Mutating an antibody Fv against a Bifidobacterium tail assembly chaperone

The target was a tail assembly chaperone from Bifidobacterium, or possibly one domain of it. Its binding site was largely helical and combined a charged N-terminal stretch with hydrophobic side chains from later helices. The binder was a 229-residue antibody Fv. Every structure, gain, loss and neutral result described here was computed rather than measured.

Target sequence: MTAKKNDTETPKKEFPETFGQLVEEYPELKGLPELVPARDFNAEQSADFTVLLTLLDTQMPGLDAKDDPMDAALLVARVVSISNDFYKGLAKDEKAYEQWATGRDGNVLFSAFLALSMFYRVELGKSEASRTPTETARSN

Starting Fv: VH: QVQLQQPGAELVKPGASVKLSCKASGYNFLGIPMHWVKQRPGRGLEWIGRIFPSSGVTKYNEKFKSKATLTVDKPSSTAYMQLSSLTSEDSAVYYCAREKNWNFFSLAYWGQGTTLTVSS VL: QAVVTQESALTTSPGETVTLTCRSSTGAVADRYVANWVQEKPDHLFTGLIGGTSKRLPGVPARFSGSLIGDKAALTITGAQTEDEAIYFCALSRRRTFVFGGGTKLTVL

The predicted pose of the binder on its target:
């Protein structure tokens, strides 16, 4: 008898189910070249993504980005810099990625990276939930 | 603190247009979508639509597609909703509301609303 | 488009447990939606209470809880207090769009 995972979690129903749908809802991502999917993250990519998510979860509630325009700009710059390093490392064609990321408004990149991070958080959660962590068949 | 500041009241004539404002402070305005909600007396709430301030991209409730237009002014951190071809059915309180954070979309923070009266 | 239905009014007493429900015309709430709850106090003071169906928002007292009961979403107030007298709206969400119920007026006597 299979126990159903808690699929009532907010992120899954609130996020697009495919990358194509994501781009339709978040046109900031138009033209983004193919990235490594969450299910194919190596250990370093998974750890680096945790750092990115930790930055977003701690900084985005915005207490430090109050009405001061400089504080807001610094948050945008920090998020964009760390996100770009991470997602560039996922690009299967790094030159195409650099072209997509070049000449863009920083606020547009900020929004694009938030959308990507939401999508990948859900996709990585799905990948983790589909595994059988107690199975000993992994003796390779 | 997160604050969403709206004017208290607007009085307009039928057939006119009005542009309602919502000035945001206490967070990164560009990073979080802004939503608009209509409340008529005795009639609960209706979701009108949302806007992503960074890109200007909108999504509307089908009922409001021809009535409402959502925009932002990035420098002033102000969201706007223009309502066109006003009738008495548009008399209501209109709220702006912000999602909790980048990854949790519940409408956690609300403005105090603008009471729109459409009077002939 | 879904019609979201709530009790129009409920009465409780201080210290009692009361449960408000939220139903979707499209079937079980959890099939398509995440449930959210907001509180309206006089004059037009809206505060988010519950998001993600069961997650309390910051600053919300522990007596408020969200859940699923059968096909409905539910807001439970365990040990109601006089300041809980308010109108409670259910908001069902999907893809960052919302459908609101008509609201439940809770009286605490």
């Amino acid at each position: 008898m299979t126990a159903k995972k808690n699929d009532t979690e907010t992120p899954k129903k609130e996020f697009p189910e495919t990358f194509g749908q994501l781009v339709e809802e978040y046109p900031e991502l138009k033209g983004l070249p193919e990235l490594v999917p969450a299910r194919d993250f190596n250990a370093e990519q998974s750890a680096d993504f945790t750092v990115l998510l930790t930055l977003l979860d701690t900084q985005m509630p915005g207490l430090d980005a109050k009405d001061d325009p400089m504080d807001a700009a610094l948050l945008v710059a920090r998020v964009v810099s760390i996100s770009n390093d991470f997602y560039k490392g996922l690009a299967k064609d790094e030159k195409a990625y650099e072209q997509w990321a070049t000449g863009r408004d920083g606020n547009v990149l900020f929004s694009a990276f938030l959308a990507l991070s939401m999508f990948y958080r859900v996709e990585l959660g799905k990948s983790e939930a589909s595994r059988t962590p107690t199975e000993t068949a992994r003796s390779n | 603190q997160v604050q969403l500041q709206q004017p208290g009241a607007e009085l307009v004539k039928p057939g006119a247009s009005v542009k309602l404002s919502c000035k945001a402070s206490g967070y990164n305005f560009l990073g979080i979508p802004m939503h608009w909600v209509k409340q008529r007396p005795g009639r609960g709430l209706e979701w009108i639509g949302r806007i992503f301030p960074s890109s200007g991209v909108t999504k509307y409730n089908e009922k409001f597609k021809s009535k409402a237009t959502l925009t932002v002014d990035k420098p002033s951190s102000t969201a706007y909703m223009q309502l066109s071809s006003l009738t008495s059915e548009d008399s209501a309180v209109y709220y702006c509301a912000r999602e909790k954070n980048w990854n949790f979309f519940s409408l956690a923070y609300w403005g105090q609303g603008t009471t729109l009266t459409v009077s002939s | 488009q879904a019609v979201v239905t709530q009790e129009s009014a409920l009465t409780t007493s201080p210290g009692e447990t009361v449960t408000l429900t939220c139903r979707s015309s499209t079937g079980a709430v959890a099939d398509r939606y995440v449930a959210n709850w907001v509180q309206e106090k006089p004059d037009h003071l809206f505060t988010g209470l519950i998001g993600g169906t069961s997650k309390r928002l910051p600053g919300v007292p522990a007596r408020f809880s969200g859940s699923l009961i059968g096909d409905k979403a539910a807001l439970t107030i365990t040990g109601a207090q006089t300041e809980d007298e308010a109108i409670y709206f259910c908001a069902l969400s999907r893809r960052r769009t919302f459908v609101f119920g008509g609201g439940t007026k809770l009286t605490v006597l």

Numbering runs sequentially along each chain and follows no antibody scheme. Binder residues are marked VH or VL; unmarked residues belong to the target. In the starting model, VH Trp102 lay against Leu56, Met60, Met118 and Arg121, while the VL loops hydrogen-bonded to Lys13, Glu14 and Tyr26. Each variant was made from, and compared with, the best design so far, called the incumbent.

(1) VH Gly31Lys was predicted to be severely damaging. The glycine, in CDR-H1, had only grazed Met60, Phe110 and Leu114, and with lysine no reliable complex could be modelled. A long, charged side chain was probably ill suited to these nonpolar neighbours. The starting design remained the incumbent.

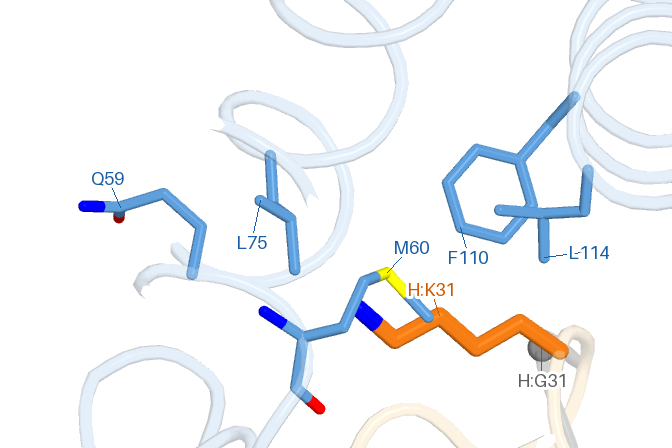
VH Gly31Lys laid onto the incumbent's pose near Met60, Phe110 and Leu114, with the old residue gray, the new one orange and target residues blue. Each close-up shows one of several predicted models, with close polar atoms joined by dashes; a bond that most other predictions lack is treated as absent in the text.

(2) VH Phe104Asn/VL Arg94Asp scored below the incumbent and was dropped. In CDR-H3, the phenylalanine had brushed Thr10, whereas asparagine made no lasting contact. In CDR-L3, aspartate kept the arginine's marginal contacts with Lys13 and Glu14 but not with Glu17. Nearby, VL Arg95 lost its salt bridge to Glu25, and VH Trp102 its hydrogen bond to Asp57. Reversing a charge beside glutamates may have been unfavorable, although neither mutation was tested alone.

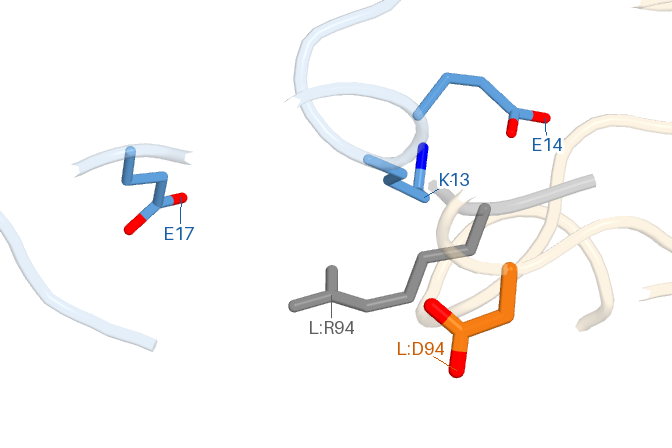
VL Arg94Asp beside Lys13, Glu14 and Glu17.

(3) VL Arg96Ile was expected to hurt badly and was rejected. This CDR-L3 arginine had hydrogen-bonded to Tyr26, bound Glu14 through its backbone and rested against Met118. The variant had no dependable binding pose. Isoleucine is shorter and lacks side-chain hydrogen-bond donors, so it presumably could not replace the link to Tyr26.

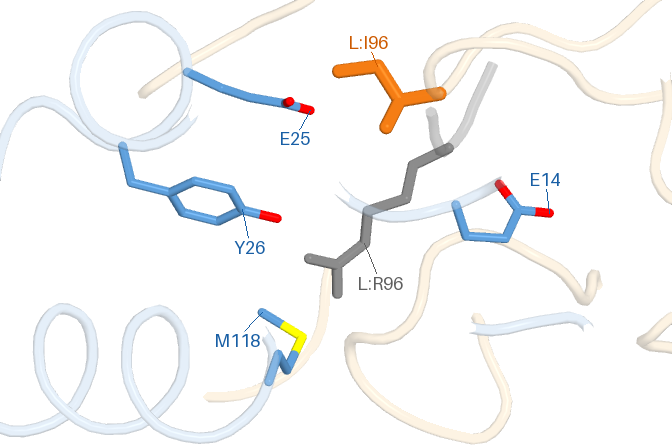
VL Arg96Ile laid onto the incumbent's pose among Glu14, Glu25, Tyr26 and Met118.

(4) VH Arg50Asn/VH Ser55Lys was predicted to bind far more weakly, and the incumbent stood. Both positions lie in CDR-H2, where the arginine had formed a salt bridge with Glu25 and the serine had just reached Glu28. No convincing pose emerged. Asparagine cannot make that salt bridge, and lysine may have crowded the interface; either could have been responsible.

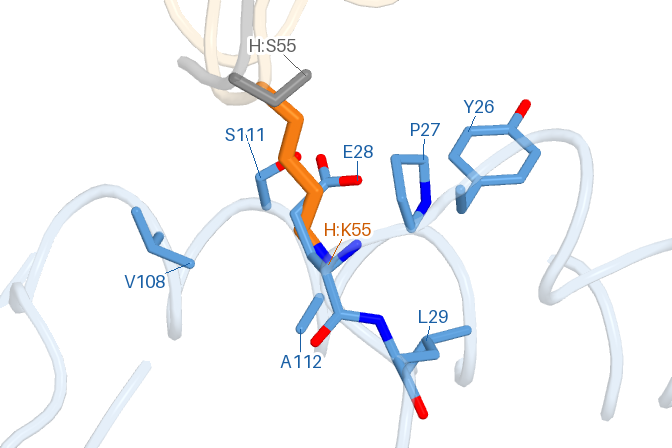
VH Ser55Lys laid onto the incumbent's pose near Pro27, Glu28, Val108 and Ser111.

(5) VH Ser54Ile was predicted to be advantageous and became the incumbent. The CDR-H2 serine had only skimmed Asn107, Val108 and Ser111, but isoleucine packed against Val76, Asn107 and Phe110. CDR-H1 also engaged, with VH Asn28 and VH Leu30 hydrogen-bonding to the backbones of Met60 and Leu63, respectively. Burying a larger nonpolar side chain apparently outweighed the losses, which included the contacts of VH Trp102 with Asp57 and Arg121.

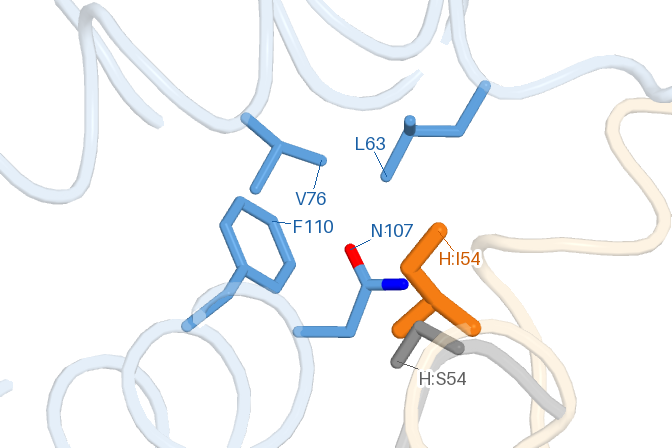
VH Ser54Ile near Val76, Asn107 and Phe110, with the earlier binder laid onto the new pose.

(6) VH Leu30Phe/VH Ser55Gly scored far below the incumbent and was discarded. Besides its backbone hydrogen bond, the leucine had packed along Leu63, Asp64 and Ala65, and the serine had by now acquired a hydrogen bond to Ser111. The variant could not be placed with confidence. Glycine removes the hydroxyl and can loosen a loop, while phenylalanine changes the packing shape, but their effects could not be separated.

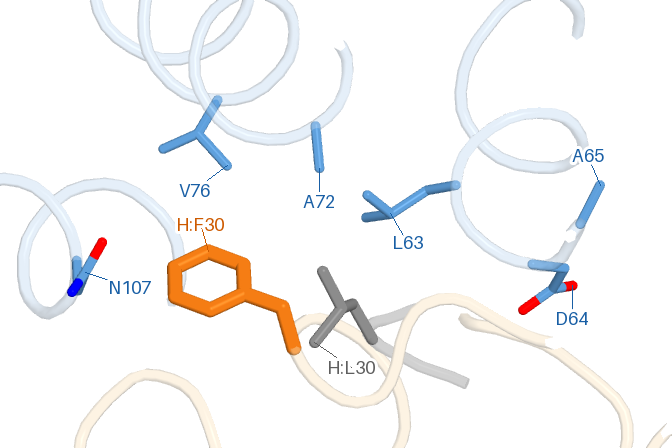
VH Leu30Phe near Leu63, Asp64, Ala65 and Asn107.

(7) VH Gly31Pro was predicted to be tolerated, with no clear gain, and was not adopted. Where glycine had lightly touched Met60 and Leu63, proline packed against Phe110 and Ser111. The pose shifted: VH Arg50 regained its salt bridge to Glu25 and VH Phe52 met Tyr26, but VH Asn28 lost its hold on Met60, Pro61 and Leu63. These changes seemed to cancel. Unlike lysine, a compact nonpolar side chain could evidently be accommodated here.

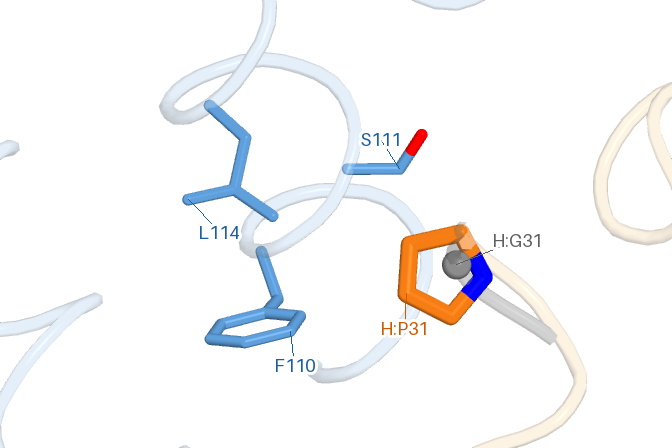
VH Gly31Pro beside Phe110, Ser111 and Leu114, with the earlier binder laid onto the new pose.

(8) VH Leu30Tyr was predicted to bind more tightly and replaced the incumbent. The leucine's contacts with Leu63, Asp64 and Ala65 gave way to tyrosine packing against Asn107. In the shifted pose, VH Val2 reached Asp64, VH Arg50 paired with Glu25 and VH Phe52 moved from Ser111 to Tyr26, while VH Asn28 released Met60 and Pro61. The benefit may have come from this reseating as much as from the tyrosine. An aromatic ring at this position was therefore unlikely, by itself, to explain variant 6.

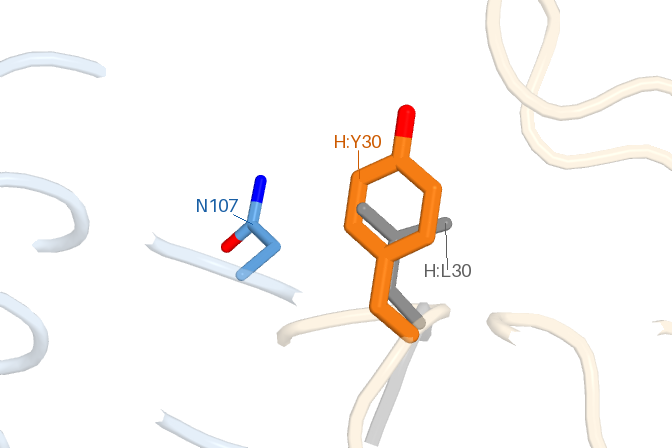
VH Leu30Tyr beside Asn107, with the earlier binder laid onto the new pose.

(9) VH Asn103Phe/VL Ser93Asn was predicted to be highly damaging and was set aside. The CDR-H3 asparagine had lain against Met118, and the CDR-L3 serine had hydrogen-bonded to Glu14. No trustworthy pose was found. Both replacements were bulkier and may have overfilled close-fitting positions, though the blame could not be assigned to either.

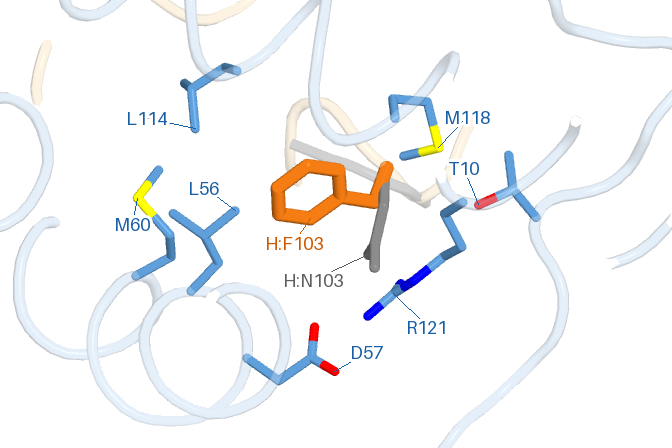
VH Asn103Phe laid onto the incumbent's pose near Asp57, Met118 and Arg121.

(10) VH Trp102Tyr scored far below the incumbent, which was retained. The CDR-H3 tryptophan had nestled among Leu56, Met60, Leu114, Ser117, Met118 and Arg121, whereas tyrosine gave no well-defined complex. Its smaller ring probably filled this mostly hydrophobic hollow poorly, and its hydroxyl may have been costly to bury. Aromatic character alone appeared insufficient.

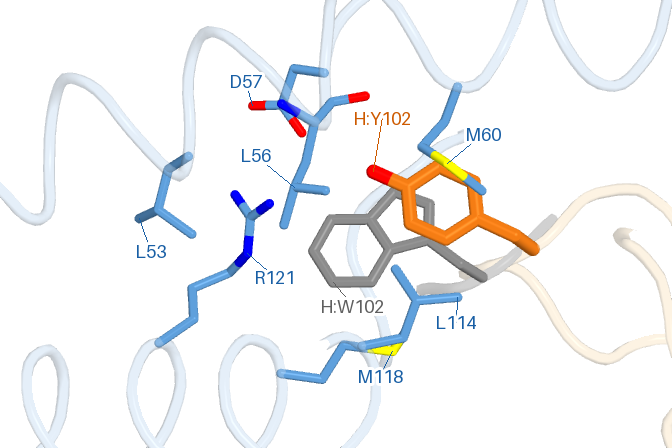
VH Trp102Tyr among Leu56, Met60, Leu114, Met118 and Arg121.

(11) VH Gly31Pro/VH Phe52His was expected to help and became the incumbent. Proline exchanged the glycine's faint contacts with Phe110 and Leu114 for packing against Phe110 and Ser111. In CDR-H2, histidine kept the phenylalanine's contact with Tyr26 and added a hydrogen bond to Ser111, as a ring containing polar nitrogens can. VH Val57, VL Val34 and VL Arg96 gained packing against Glu25, Thr10 and Glu14, respectively, while VH Phe105 left Phe15. Proline alone had been neutral, but in an earlier incumbent, so the credit belonged to the pair.

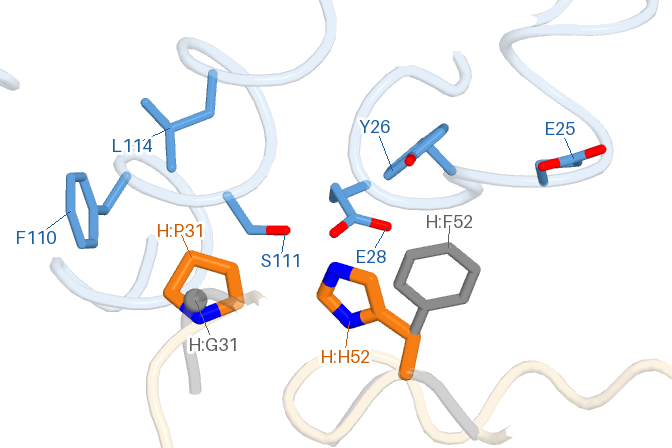
VH Gly31Pro/VH Phe52His near Tyr26, Phe110 and Ser111.

(12) VH Asn28Asp was predicted to make little difference and was not kept. The CDR-H1 asparagine had by then only a glancing contact with Asp64, and aspartate had no stable partner. VH Asn101 gained hydrogen bonds to Asp64 and the Met60 backbone, while VH Trp102 lost Arg121. The position was probably too peripheral in this pose for the added charge to matter.

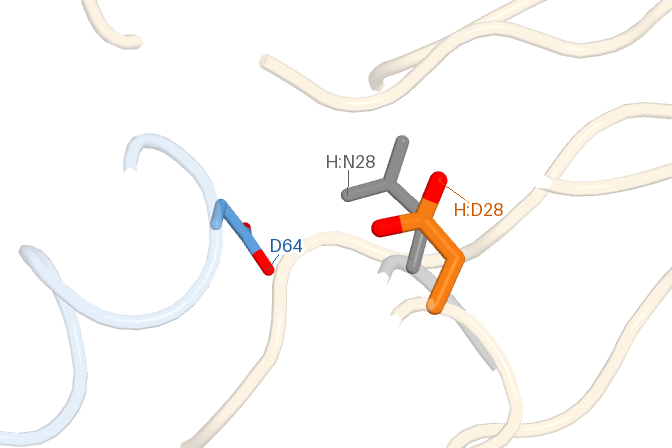
VH Asn28Asp near Asp64.

(13) VH Ser106Asn was predicted to bind more weakly and was dropped. Neither side chain made a persistent target contact from this CDR-H3 position. VH Asn101 gained hydrogen bonds as in variant 12, and VH Trp102 lost Arg121 but bonded to Asp57. The contacts did not explain the decline; an effect on loop shape was one possibility.

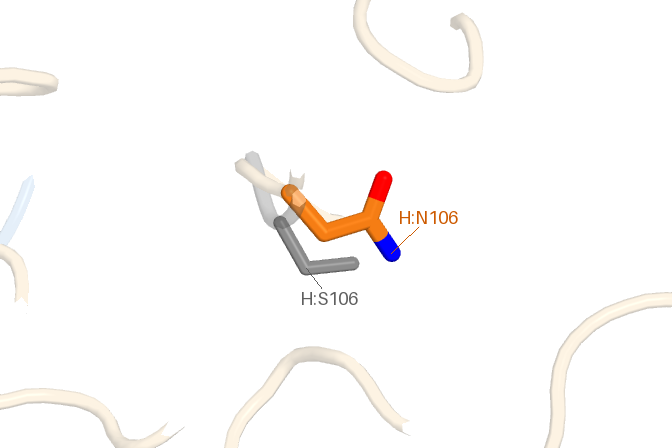
VH Ser106Asn, with no target residue close enough to be drawn.

(14) VL Arg96Gln was expected to hurt greatly and was rejected. Glutamine preserved the backbone hydrogen bond to Glu14 but lost the arginine's packing against that residue and its hydrogen bond to Tyr26. VH Asn103 also lost its bond to Asp57, and a new salt bridge from VH Lys59 to Glu25 did not compensate. Together with variant 3, this suggested that the position needed arginine's reach and positive charge, and that polarity was not enough.

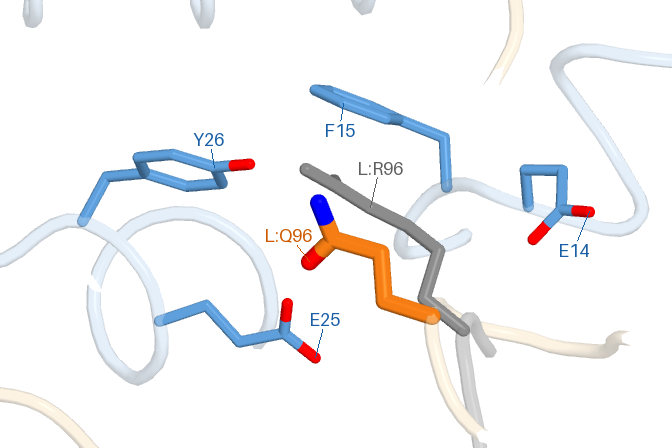
VL Arg96Gln among Glu14, Phe15, Glu25 and Tyr26.

(15) VH Arg98Ser/VH Tyr109Met was predicted to be strongly damaging and was discarded. At the two ends of CDR-H3, the arginine had formed a salt bridge with Asp64 and the tyrosine had grazed the same residue. Neither replacement held a target contact, and VH Ile54 lost Asn107, although VH Gln1 and VH Val2 gained backbone hydrogen bonds. The missing salt bridge was a plausible cause, but altered support for the loop could also have contributed.

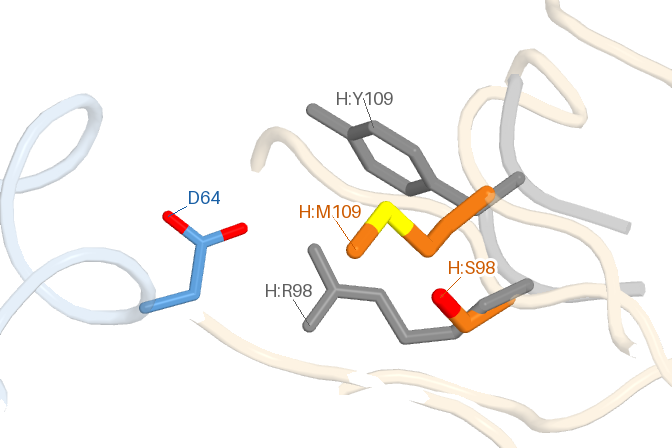
VH Arg98Ser/VH Tyr109Met near Asp64.

The best design overall was variant 11, which carried VH Leu30Tyr/Gly31Pro/Phe52His/Ser54Ile and an unchanged VL. It was predicted to bind far more tightly than the starting Fv, with a confidently modelled interface.

Final Fv: VH: QVQLQQPGAELVKPGASVKLSCKASGYNFYPIPMHWVKQRPGRGLEWIGRIHPISGVTKYNEKFKSKATLTVDKPSSTAYMQLSSLTSEDSAVYYCAREKNWNFFSLAYWGQGTTLTVSS VL: QAVVTQESALTTSPGETVTLTCRSSTGAVADRYVANWVQEKPDHLFTGLIGGTSKRLPGVPARFSGSLIGDKAALTITGAQTEDEAIYFCALSRRRTFVFGGGTKLTVL

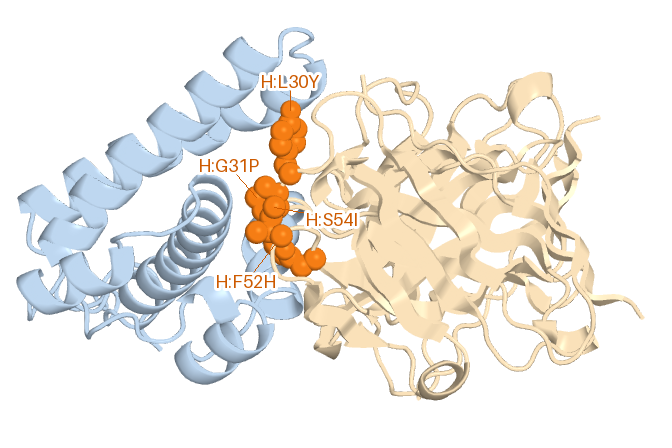
The final complex, with the target pale blue, the binder pale orange and the side chains that differ from the start shown as orange spheres.

The predictions favored tryptophan at VH 102, filling the hollow lined by Leu56, Met60, Leu114 and Met118, and arginine at VL 96, reaching Glu14 and Tyr26. The preferred design also met acidic residues with arginines: VH Arg50 and VL Arg95 at Glu25, and VH Arg98 at Asp64. Small polar side chains, VL Ser93 and VH Asn103, bonded to Glu14 and Asp57. Evidence for these salt bridges and small residues was indirect, since none was mutated alone.

The predicted gains came from CDR-H1 and CDR-H2, facing the surface from Asn107 to Ser111. Here the models favored nonpolar isoleucine at VH 54, and compact proline at VH 31 together with hydrogen-bonding histidine at VH 52. They also favored tyrosine at VH 30, which in the final model packed against Leu63 and hydrogen-bonded to its backbone. They argued against lysine at VH 31, a smaller ring at VH 102, shorter uncharged residues at VL 96, and the assumption that a position without target contacts, such as VH 106, can be changed freely.